# Mutating a minibinder against Vibrio 8-oxo-dGTP diphosphatase

The target is 8-oxo-dGTP diphosphatase from Vibrio.

Target sequence: MKHLSMAVVIRDGKVLIQERHRNTQGMIMEFPGGEVGSNESGTDAAIRELHEETHLSGLSHVATYSDINEYGGRIYYVVLHAGESAQPVAHSEERQQTFHWMTAEEIPTHDFYKADVNFIQQHLNKHLCRELKELA

Starting binder: MASYEELRARLAALIRDPRYDGTNILDELEADRLYTGASPEKRAEWRRDNEQFLAVVAERYGPEAAEIYRALIAFL

A model of the two together, with the target as the first chain:
């Protein structure tokens, strides 16, 4: 069974969202991430994929969530806190890859895959520190 | 018999590595344990996957950590 792991990066009450053009689906919003290798944890994979896609590193792990997608595959959502100066740098020459820092209110959930929408609705808001701003 | 909480605390004390925050694998196990949407067959598959991961735990954190990790797999 394939395992996916997504990096949910939080900086100052905003979450890092990747905007990409997908072949037949058009523009998609998603978290950085990818497949979990056989010799790594889901957290290892999320951090590795994040670094490969954005060059971000040195983030602090906060929480991990599990879900099962509509294909029966396990997905981890790995919440990481970034410092105030963290800046994603696009690695790929792909023209559709753009990064956004979004508040909870800015997230366009209709542009995400279904499993991501479930995570956003159930878990994400408590990590955006809207009600606990002094902790961010 | 050792409780989940006791085993988790013991493993947390052993999994210190400057390259990895060892609490991450504990949080991952906890996320899997608490997920209620998995069938018994899916949980058996997850236990098998975690048994394959034991070699990585032993390599990174030593054989005692792997032994405790194995005991934690039973709670999935």
């Amino acid at each position: 069974m394939k395992h996916l792991s997504m990096a949910v990066v939080i900086r100052d009450g905003k979450v890092l969202i990747q905007e990409r053009h997908r072949n037949t689906q058009g523009m998609i919003m998603e978290f950085p991430g990818g497949e979990v290798g056989s010799n790594e944890s889901g957290t290892d994979a999320a951090i590795r994929e994040l670094h490969e896609e954005t060059h971000l590193s040195g983030l602090s792990h906060v929480a991990t969530y599990s879900d099962i997608n509509e294909y029966g595959g396990r997905i981890y959502y790995v919440v990481l806190h970034a410092g105030e100066s963290a800046q994603p740098v696009a690695h790929s020459e792909e023209r559709q890859q753009t990064f956004h820092w979004m508040t909870a209110e800015e997230i366009p959930t209709h542009d995400f895959y279904k499993a991501d929408v479930n995570f956003i609705q159930q878990h994400l808001n408590k990590h955006l520190c809207r009600e606990l701003k002094e902790l961010a | 018999m050792a409780s989940y909480e006791e085993l988790r605390a013991r493993l947390a004390a052993l999994i210190r590595d400057p390259r990895y925050d060892g609490t991450n694998i504990l949080d991952e196990l906890e996320a899997d344990r608490l997920y209620t949407g998995a069938s018994p067959e899916k949980r058996a598959e997850w236990r098998r996957d975690n048994e394959q991961f034991l070699a990585v735990v032993a390599e990174r954190y030593g054989p005692e950590a792997a032994e405790i990790y194995r005991a934690l797999i039973a709670f999935l």

Every structure and outcome here is a computed prediction, plausible but untested by experiment.

## 1. K42M+V56N

Both positions lie on the binder's third helix. K42 hydrogen-bonds to the backbone of target G72, and V56 rests against target N39. The prediction for K42M+V56N is a worse binder than the starting design, which remains our baseline.

M42 lies against target I68, while N56 only grazes target N39 and E40. Binder A31 and Y35 also lose their packing on target T64 and S66, respectively. The lost hydrogen bond and the looser fit could each contribute.

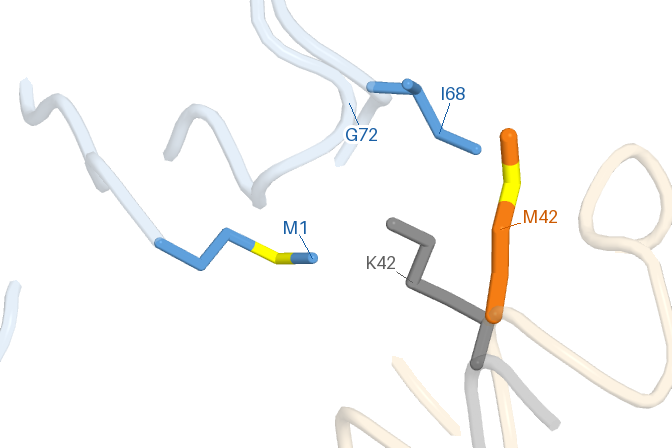
K42M beside target M1, I68 and G72, with the old side chain gray, the new one orange and target residues blue. Throughout, dashed lines are the polar contacts of just the one model drawn; some don't hold up in repeat predictions, and the text doesn't count them.

## 2. D32Y+W46Q

Binder D32, on helix 2, forms a salt bridge with target R74 and hydrogen bonds with target S66 and Y76. W46, on helix 3, packs against target I68 and R74. Predicted binding strength for D32Y+W46Q seems lower than for the baseline.

The binder docks differently, with Y32 hydrogen-bonding to target Y76 and Q46 making no lasting contact. Target R74 loses both a countercharge and an aromatic neighbour, which may be why the original arrangement gives way.

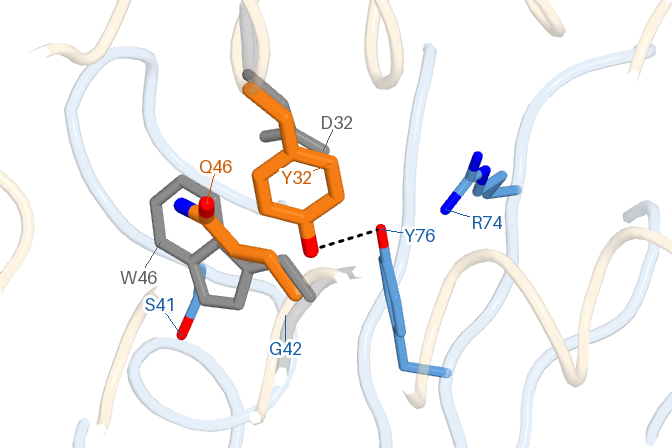
D32Y+W46Q near target S41, G42, R74 and Y76, with the old binder superposed on the new pose.

## 3. E28L

From helix 2, binder E28 hydrogen-bonds to the backbone of target G42 and T43 and lies against target S41, G42 and Y76. Swapping in E28L is expected to weaken binding.

The binder settles in another orientation, with L28 against target H3 and Y76. Target G42 and T43 begin a helix, where exposed backbone NH groups welcome a carboxylate. Leucine cannot accept those hydrogen bonds, so the binder probably loses an anchor.

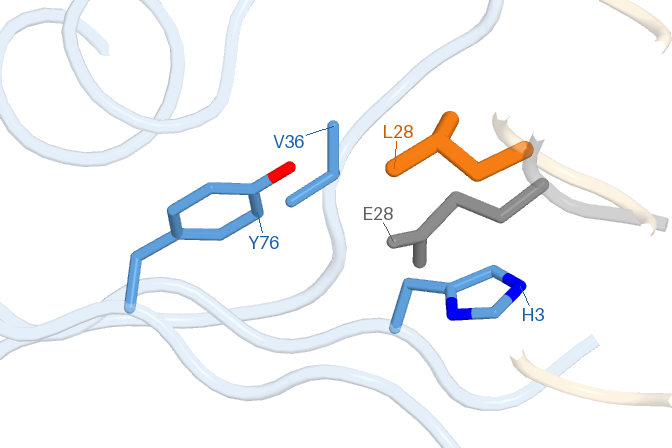
E28L near target H3, V36 and Y76, with the old binder superposed on the new pose.

## 4. Y35M

Binder Y35, in the loop after helix 2, lies along target strand residues S66, D67 and I68 and hydrogen-bonds to D67. Taken alone, Y35M may well bind less tightly than the baseline, according to the model.

M35 covers the same residues but makes no hydrogen bond. A new bond from the backbone of binder A31 to target S66 apparently does not compensate for losing the ring and its hydroxyl.

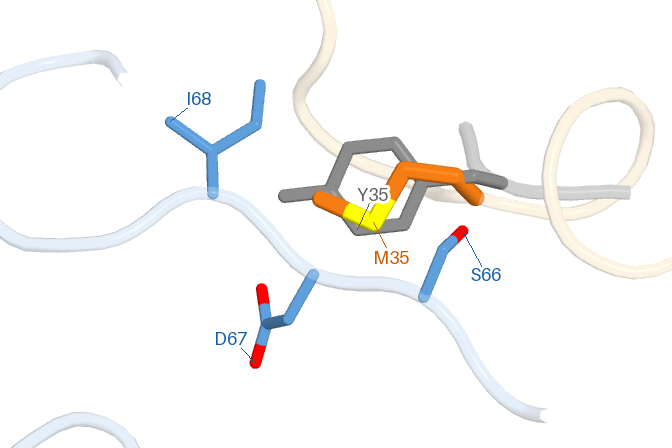
Y35M beside target S66, D67 and I68.

## 5. E45D

Binder E45, on helix 3, only brushes target M1. E45D is probably a worse binder, as modelled.

The shorter D45 has no consistent target partner, while binder K42 gains packing against target G72. These small changes do not explain the decline.

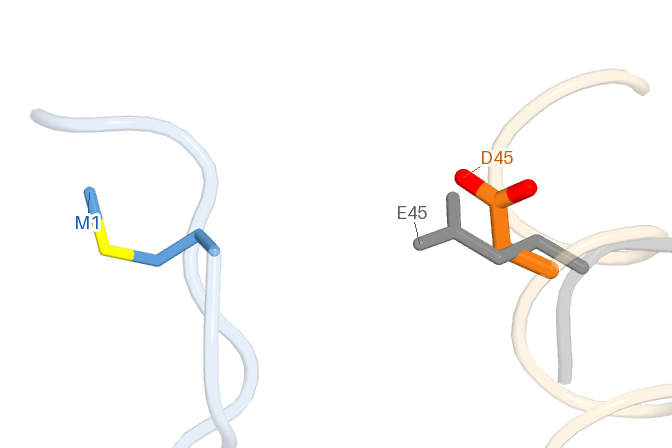
E45D with target M1.

## 6. D21R+N50E

Binder D21 sits in a loop and grazes target H61, while N50, on helix 3, has no regular contact with the target. Predicted binding strength for D21R+N50E seems higher than for the baseline, and both mutations carry forward.

R21 still only grazes target H61, but E50 forms a salt bridge with target R74. Glutamate's added reach and charge offer a likely explanation, although this design alone cannot separate the two mutations.

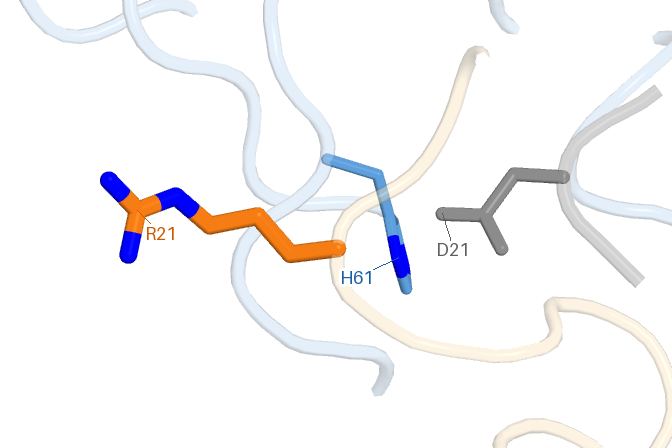
D21R near target H61, with the old binder superposed on the new pose.

## 7. Y35D+W46S

Two binder aromatics change together: Y35, which covers target S66 to I68, and W46, which leans on target I68 and R74. Swapping in Y35D+W46S is predicted to leave a far weaker binder than the new baseline.

D35 forms a salt bridge with target R74 but sits near the like charge of target D67. S46 hydrogen-bonds to that same arginine. Binder E28 also loses its packing on target G42 and its bonds to T43. The new polar contacts appear a poor exchange for broad aromatic packing.

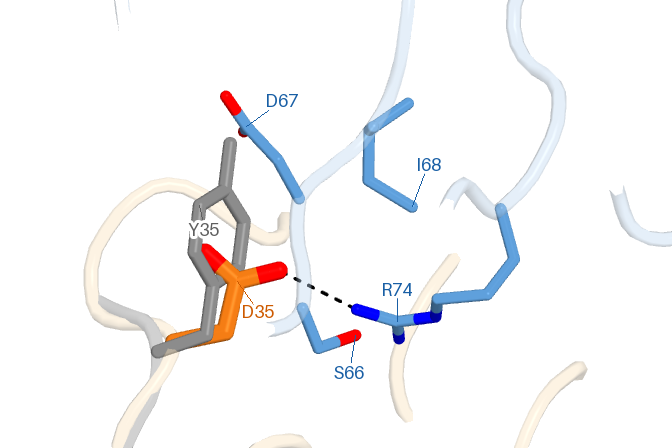
Y35D among target S66, D67, I68 and R74.

## 8. R60M

Binder R60, on helix 3, hydrogen-bonds to the backbone of target N39 and forms a salt bridge with target D44. On its own, R60M may well bind more tightly than the baseline, the model suggests. It joins D21R+N50E in the baseline.

M60 gives up both interactions and scarcely reaches target D44, while the backbone of binder D32 gains a hydrogen bond to target S66. Releasing the arginine may let helix 2 seat better, but the contacts do not establish that.

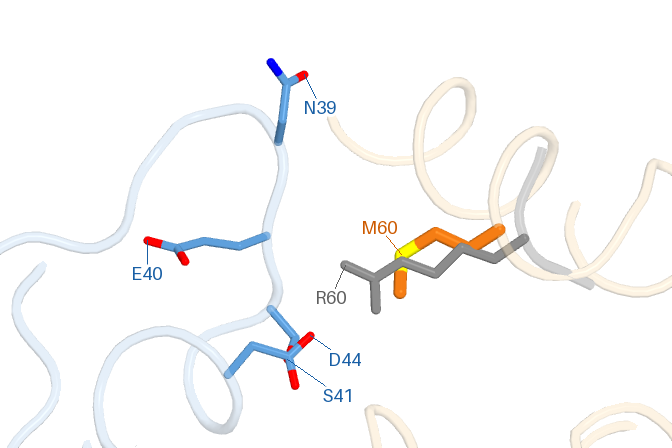
R60M near target N39, E40, S41 and D44.

## 9. G37K

Binder G37, in the loop between helices 2 and 3, makes glancing contact with target I68. The prediction for G37K is a much worse binder.

The model cannot place this variant reliably. Glycine allows backbone angles that other residues resist, so lysine may distort the loop between binder Y35 and K42.

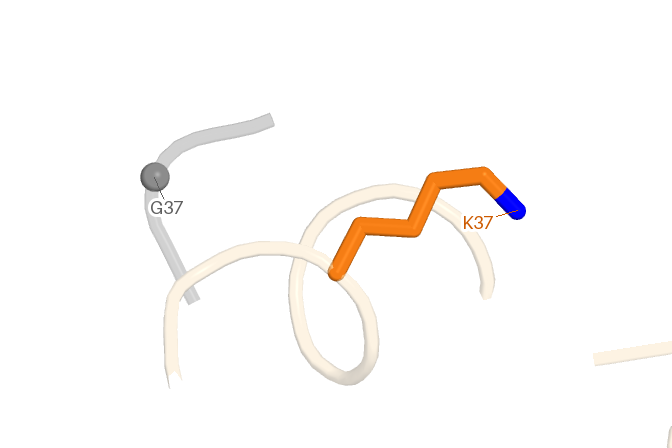
G37K, with the variant superposed on the baseline pose.

## 10. K42A

Binder K42 now rests on target I68 as well as bonding to the backbone of target G72. Computed binding strength for K42A seems far lower than for the baseline.

A42 keeps no stable contact. Alanine has neither the reach nor the amino group, and since the earlier methionine also lacked that group, a long hydrogen-bond donor looks useful here.

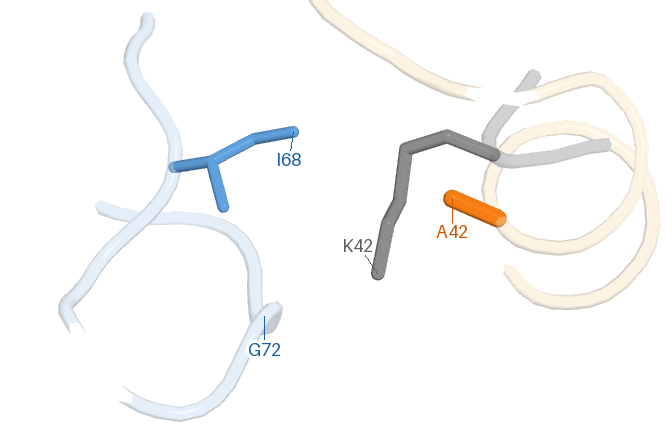
K42A beside target I68 and G72.

## 11. E28M

Binder E28 holds the backbone of target G42 and T43, and in this baseline also bonds to the T43 side chain. Swapping in E28M is expected to weaken binding greatly.

M28 preserves the packing against target S41, G42 and Y76 but none of the hydrogen bonds. Binder D32 loses its backbone bond to target S66, though binder N24 and D49 gain bonds to target D44 and H3, respectively. With the packing retained, the carboxylate seems to be what matters.

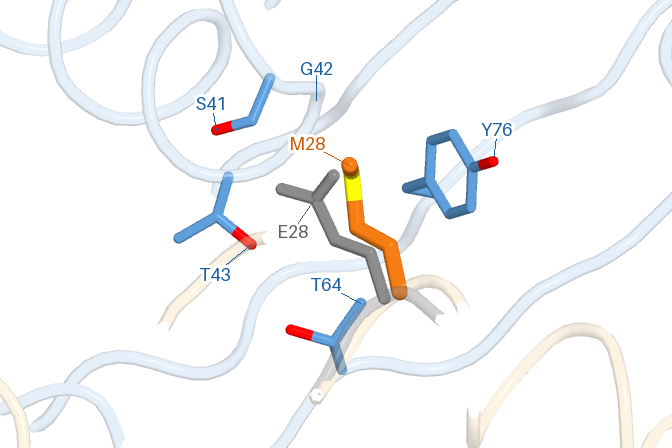
E28M among target S41, G42, T43, T64 and Y76.

## 12. Y20M+Y35F

Both binder tyrosines sit in loops, Y20 skimming target D44 and Y35 hydrogen-bonding to target D67. As modelled, Y20M+Y35F may well bind far less tightly than the baseline.

M20 has no persistent contact. F35 still lies along target S66 to I68 but cannot bond to D67. This echoes Y35M and points to the hydroxyl, though Y20M may share the responsibility.

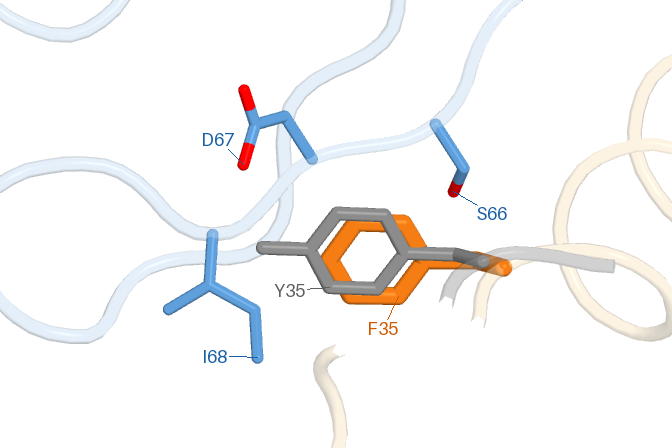
Y35F beside target S66, D67 and I68.

## 13. E28T+F53L

Binder E28 caps the target helix at G42 and T43, and F53, on helix 3, covers neighbouring target E40 and S41. E28T+F53L is predicted to be a much worse binder.

No reliable docking arrangement emerges. Threonine is probably too short to replace the cap, and leucine offers less surface than phenylalanine, but their effects cannot be separated.

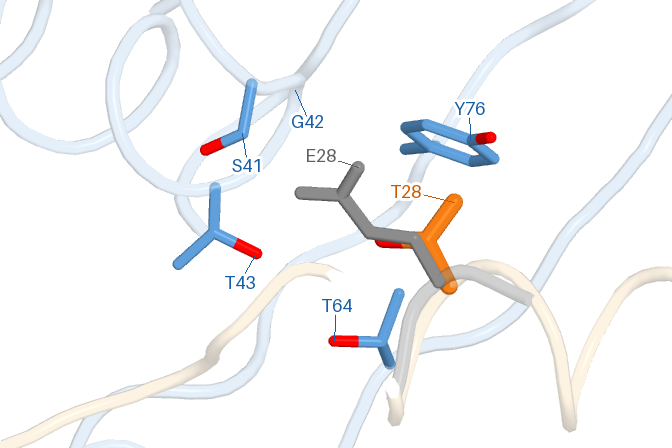
E28T near target S41, G42, T43 and Y76, with the variant superposed on the baseline pose.

## 14. D32Q

Binder D32 ties together target S66, R74 and Y76. Modelled binding strength for D32Q seems far below that of the baseline.

The placement is too uncertain to assign new contacts. Glutamine removes the charge and lengthens the side chain, and either change could upset a network suited to a short carboxylate.

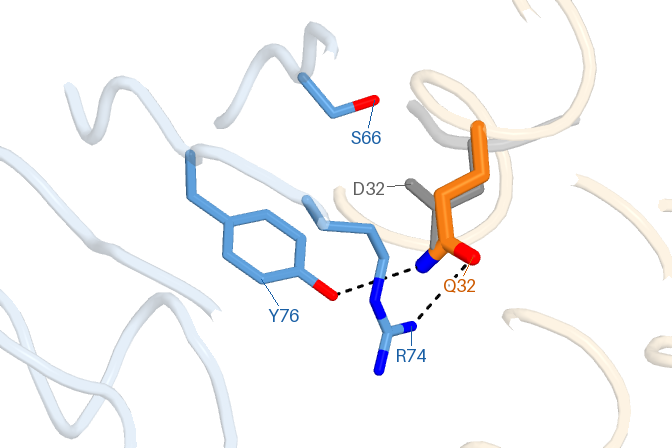
D32Q with target S66, R74 and Y76.

## 15. N24A+E50M

Binder N24, in the loop before helix 2, now only brushes target T43, while E50 pairs with target R74. Swapping in N24A+E50M is predicted to leave a far weaker binder.

A24 packs against target T43, but M50 makes only fleeting contact with target R74 and Y76. The missing salt bridge is the likelier cause, though N24A is not tested alone.

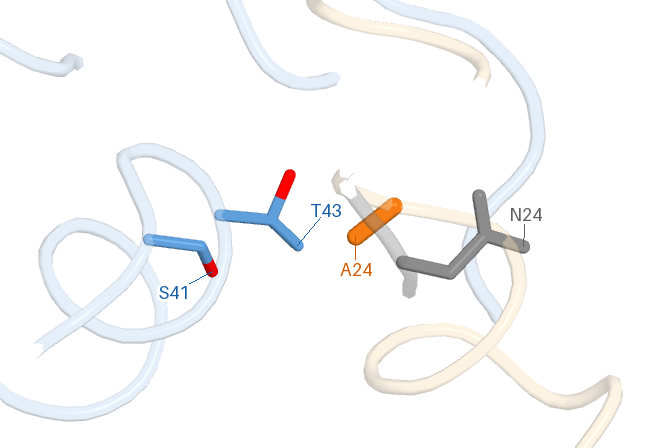
N24A beside target S41 and T43.

## 16. N24I+D27E

Binder N24 lightly touches target T43, and D27, on helix 2, packs against and hydrogen-bonds to target H61. Together, N24I+D27E may well bind much less tightly than the baseline, by the model's estimate.

There is no dependable pose to inspect. A branched hydrophobe could disturb the binder's loop, or the longer acid could fit target H61 poorly, but both are conjecture.

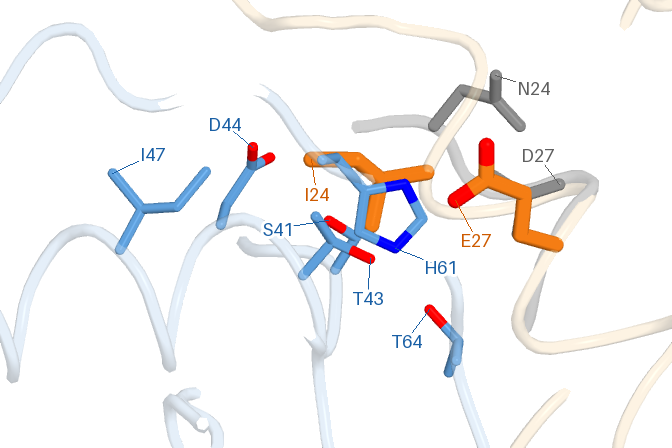
N24I+D27E near target T43, D44, I47 and H61, with the variant superposed on the baseline pose.

## 17. E50N

This mutation returns binder E50, the salt-bridge partner of target R74, to its starting asparagine. The computed verdict on E50N is probably a much worse binder.

The model no longer settles on a binding mode. Because binder R21 and M60 remain, this design isolates position 50 and supports the idea that its salt bridge drives the gain from D21R+N50E.

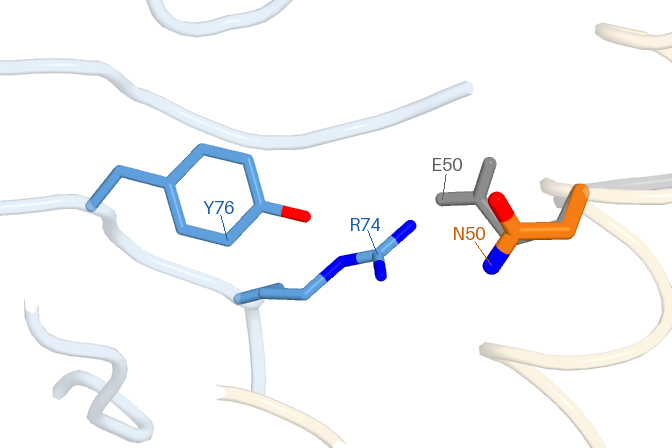
E50N near target R74 and Y76, with the variant superposed on the baseline pose.

## 18. T23D+F53R

Binder T23 is a loop residue without a regular target partner, and F53 rests on target E40 and S41. Predicted binding strength for T23D+F53R seems far lower than for the baseline.

D23 likewise finds no partner. R53 hydrogen-bonds to the backbone of target S38 and E40 but brings its positive charge close to target K2. Binder N24 gains a bond to target D44, while D32 loses its backbone bond to target S66. Repulsion and lost aromatic packing may outweigh the added bonds, though T23D could also contribute.

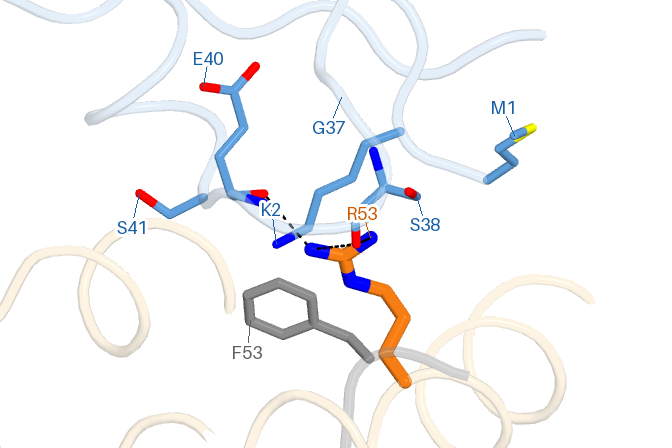
F53R among target K2, S38, E40 and S41.

## 19. E28N+E50Q

Two binder acids become amides: E28, which holds target G42 and T43, and E50, which pairs with target R74. Swapping in E28N+E50Q is expected to weaken binding sharply.

The binder shifts. N28 lies against target H3 and R74 and bonds to the R74 backbone, while Q50 hydrogen-bonds to target R74 and Y76. Binder D32 loses its backbone bond to target S66, and W46 and F53 slip off target I68 and E40, respectively. Neutral amides find partners but apparently cannot hold the binder where the carboxylates do.

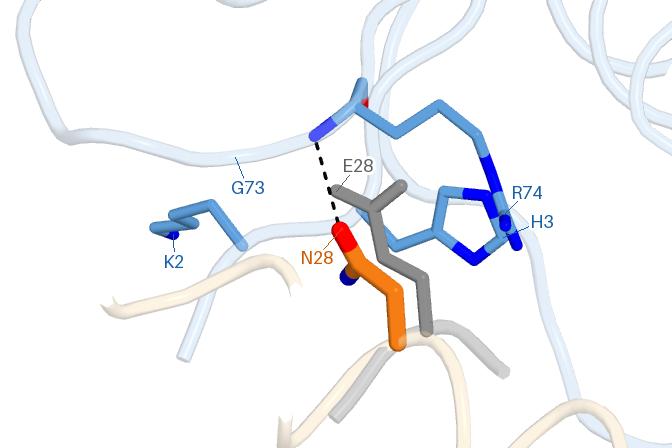
E28N near target K2, H3, G73 and R74, with the old binder superposed on the new pose.

## What this target wants from a binder

The best design is D21R+N50E+R60M, from design 8. It is predicted to bind far better than the starting binder, and its interface is modelled with confidence.

Final binder: MASYEELRARLAALIRDPRYRGTNILDELEADRLYTGASPEKRAEWRRDEEQFLAVVAEMYGPEAAEIYRALIAFL

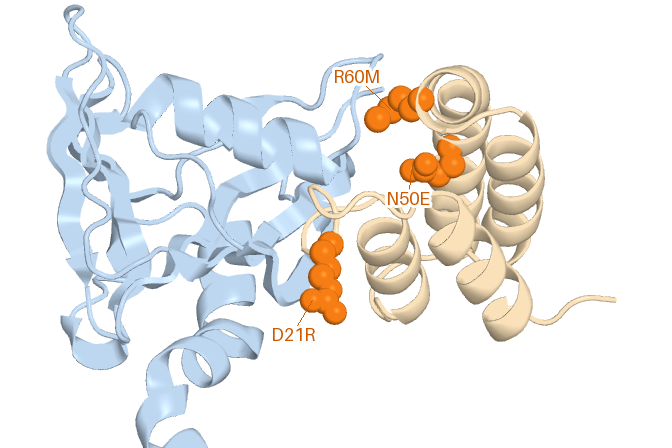
The final complex, with the target pale blue, the binder pale orange and side chains that differ from the start as orange spheres.

The predictions favor precisely placed acids on the binder: E28 to cap the target helix at G42 and T43, D32 to link target S66, R74 and Y76, and E50 as a further partner for target R74. Around these, they favor a tyrosine at 35 that covers the target strand and bonds to D67, and a lysine at 42 that reaches the backbone of target G72.

Aromatic packing also looks worth keeping, from binder W46 on target I68 and R74 and from F53 on target E40 and S41, although neither is mutated alone. Binder D27, A31, D49 and V56 complete the interface. At binder position 60, methionine is preferred to arginine despite making less contact.

The predictions argue against neutralizing the key acids, shortening binder K42 or replacing the loop glycine G37 with lysine. More tentatively, they argue against placing like charges beside target D67 or K2. New hydrogen bonds elsewhere do not appear to make up for a lost anchor.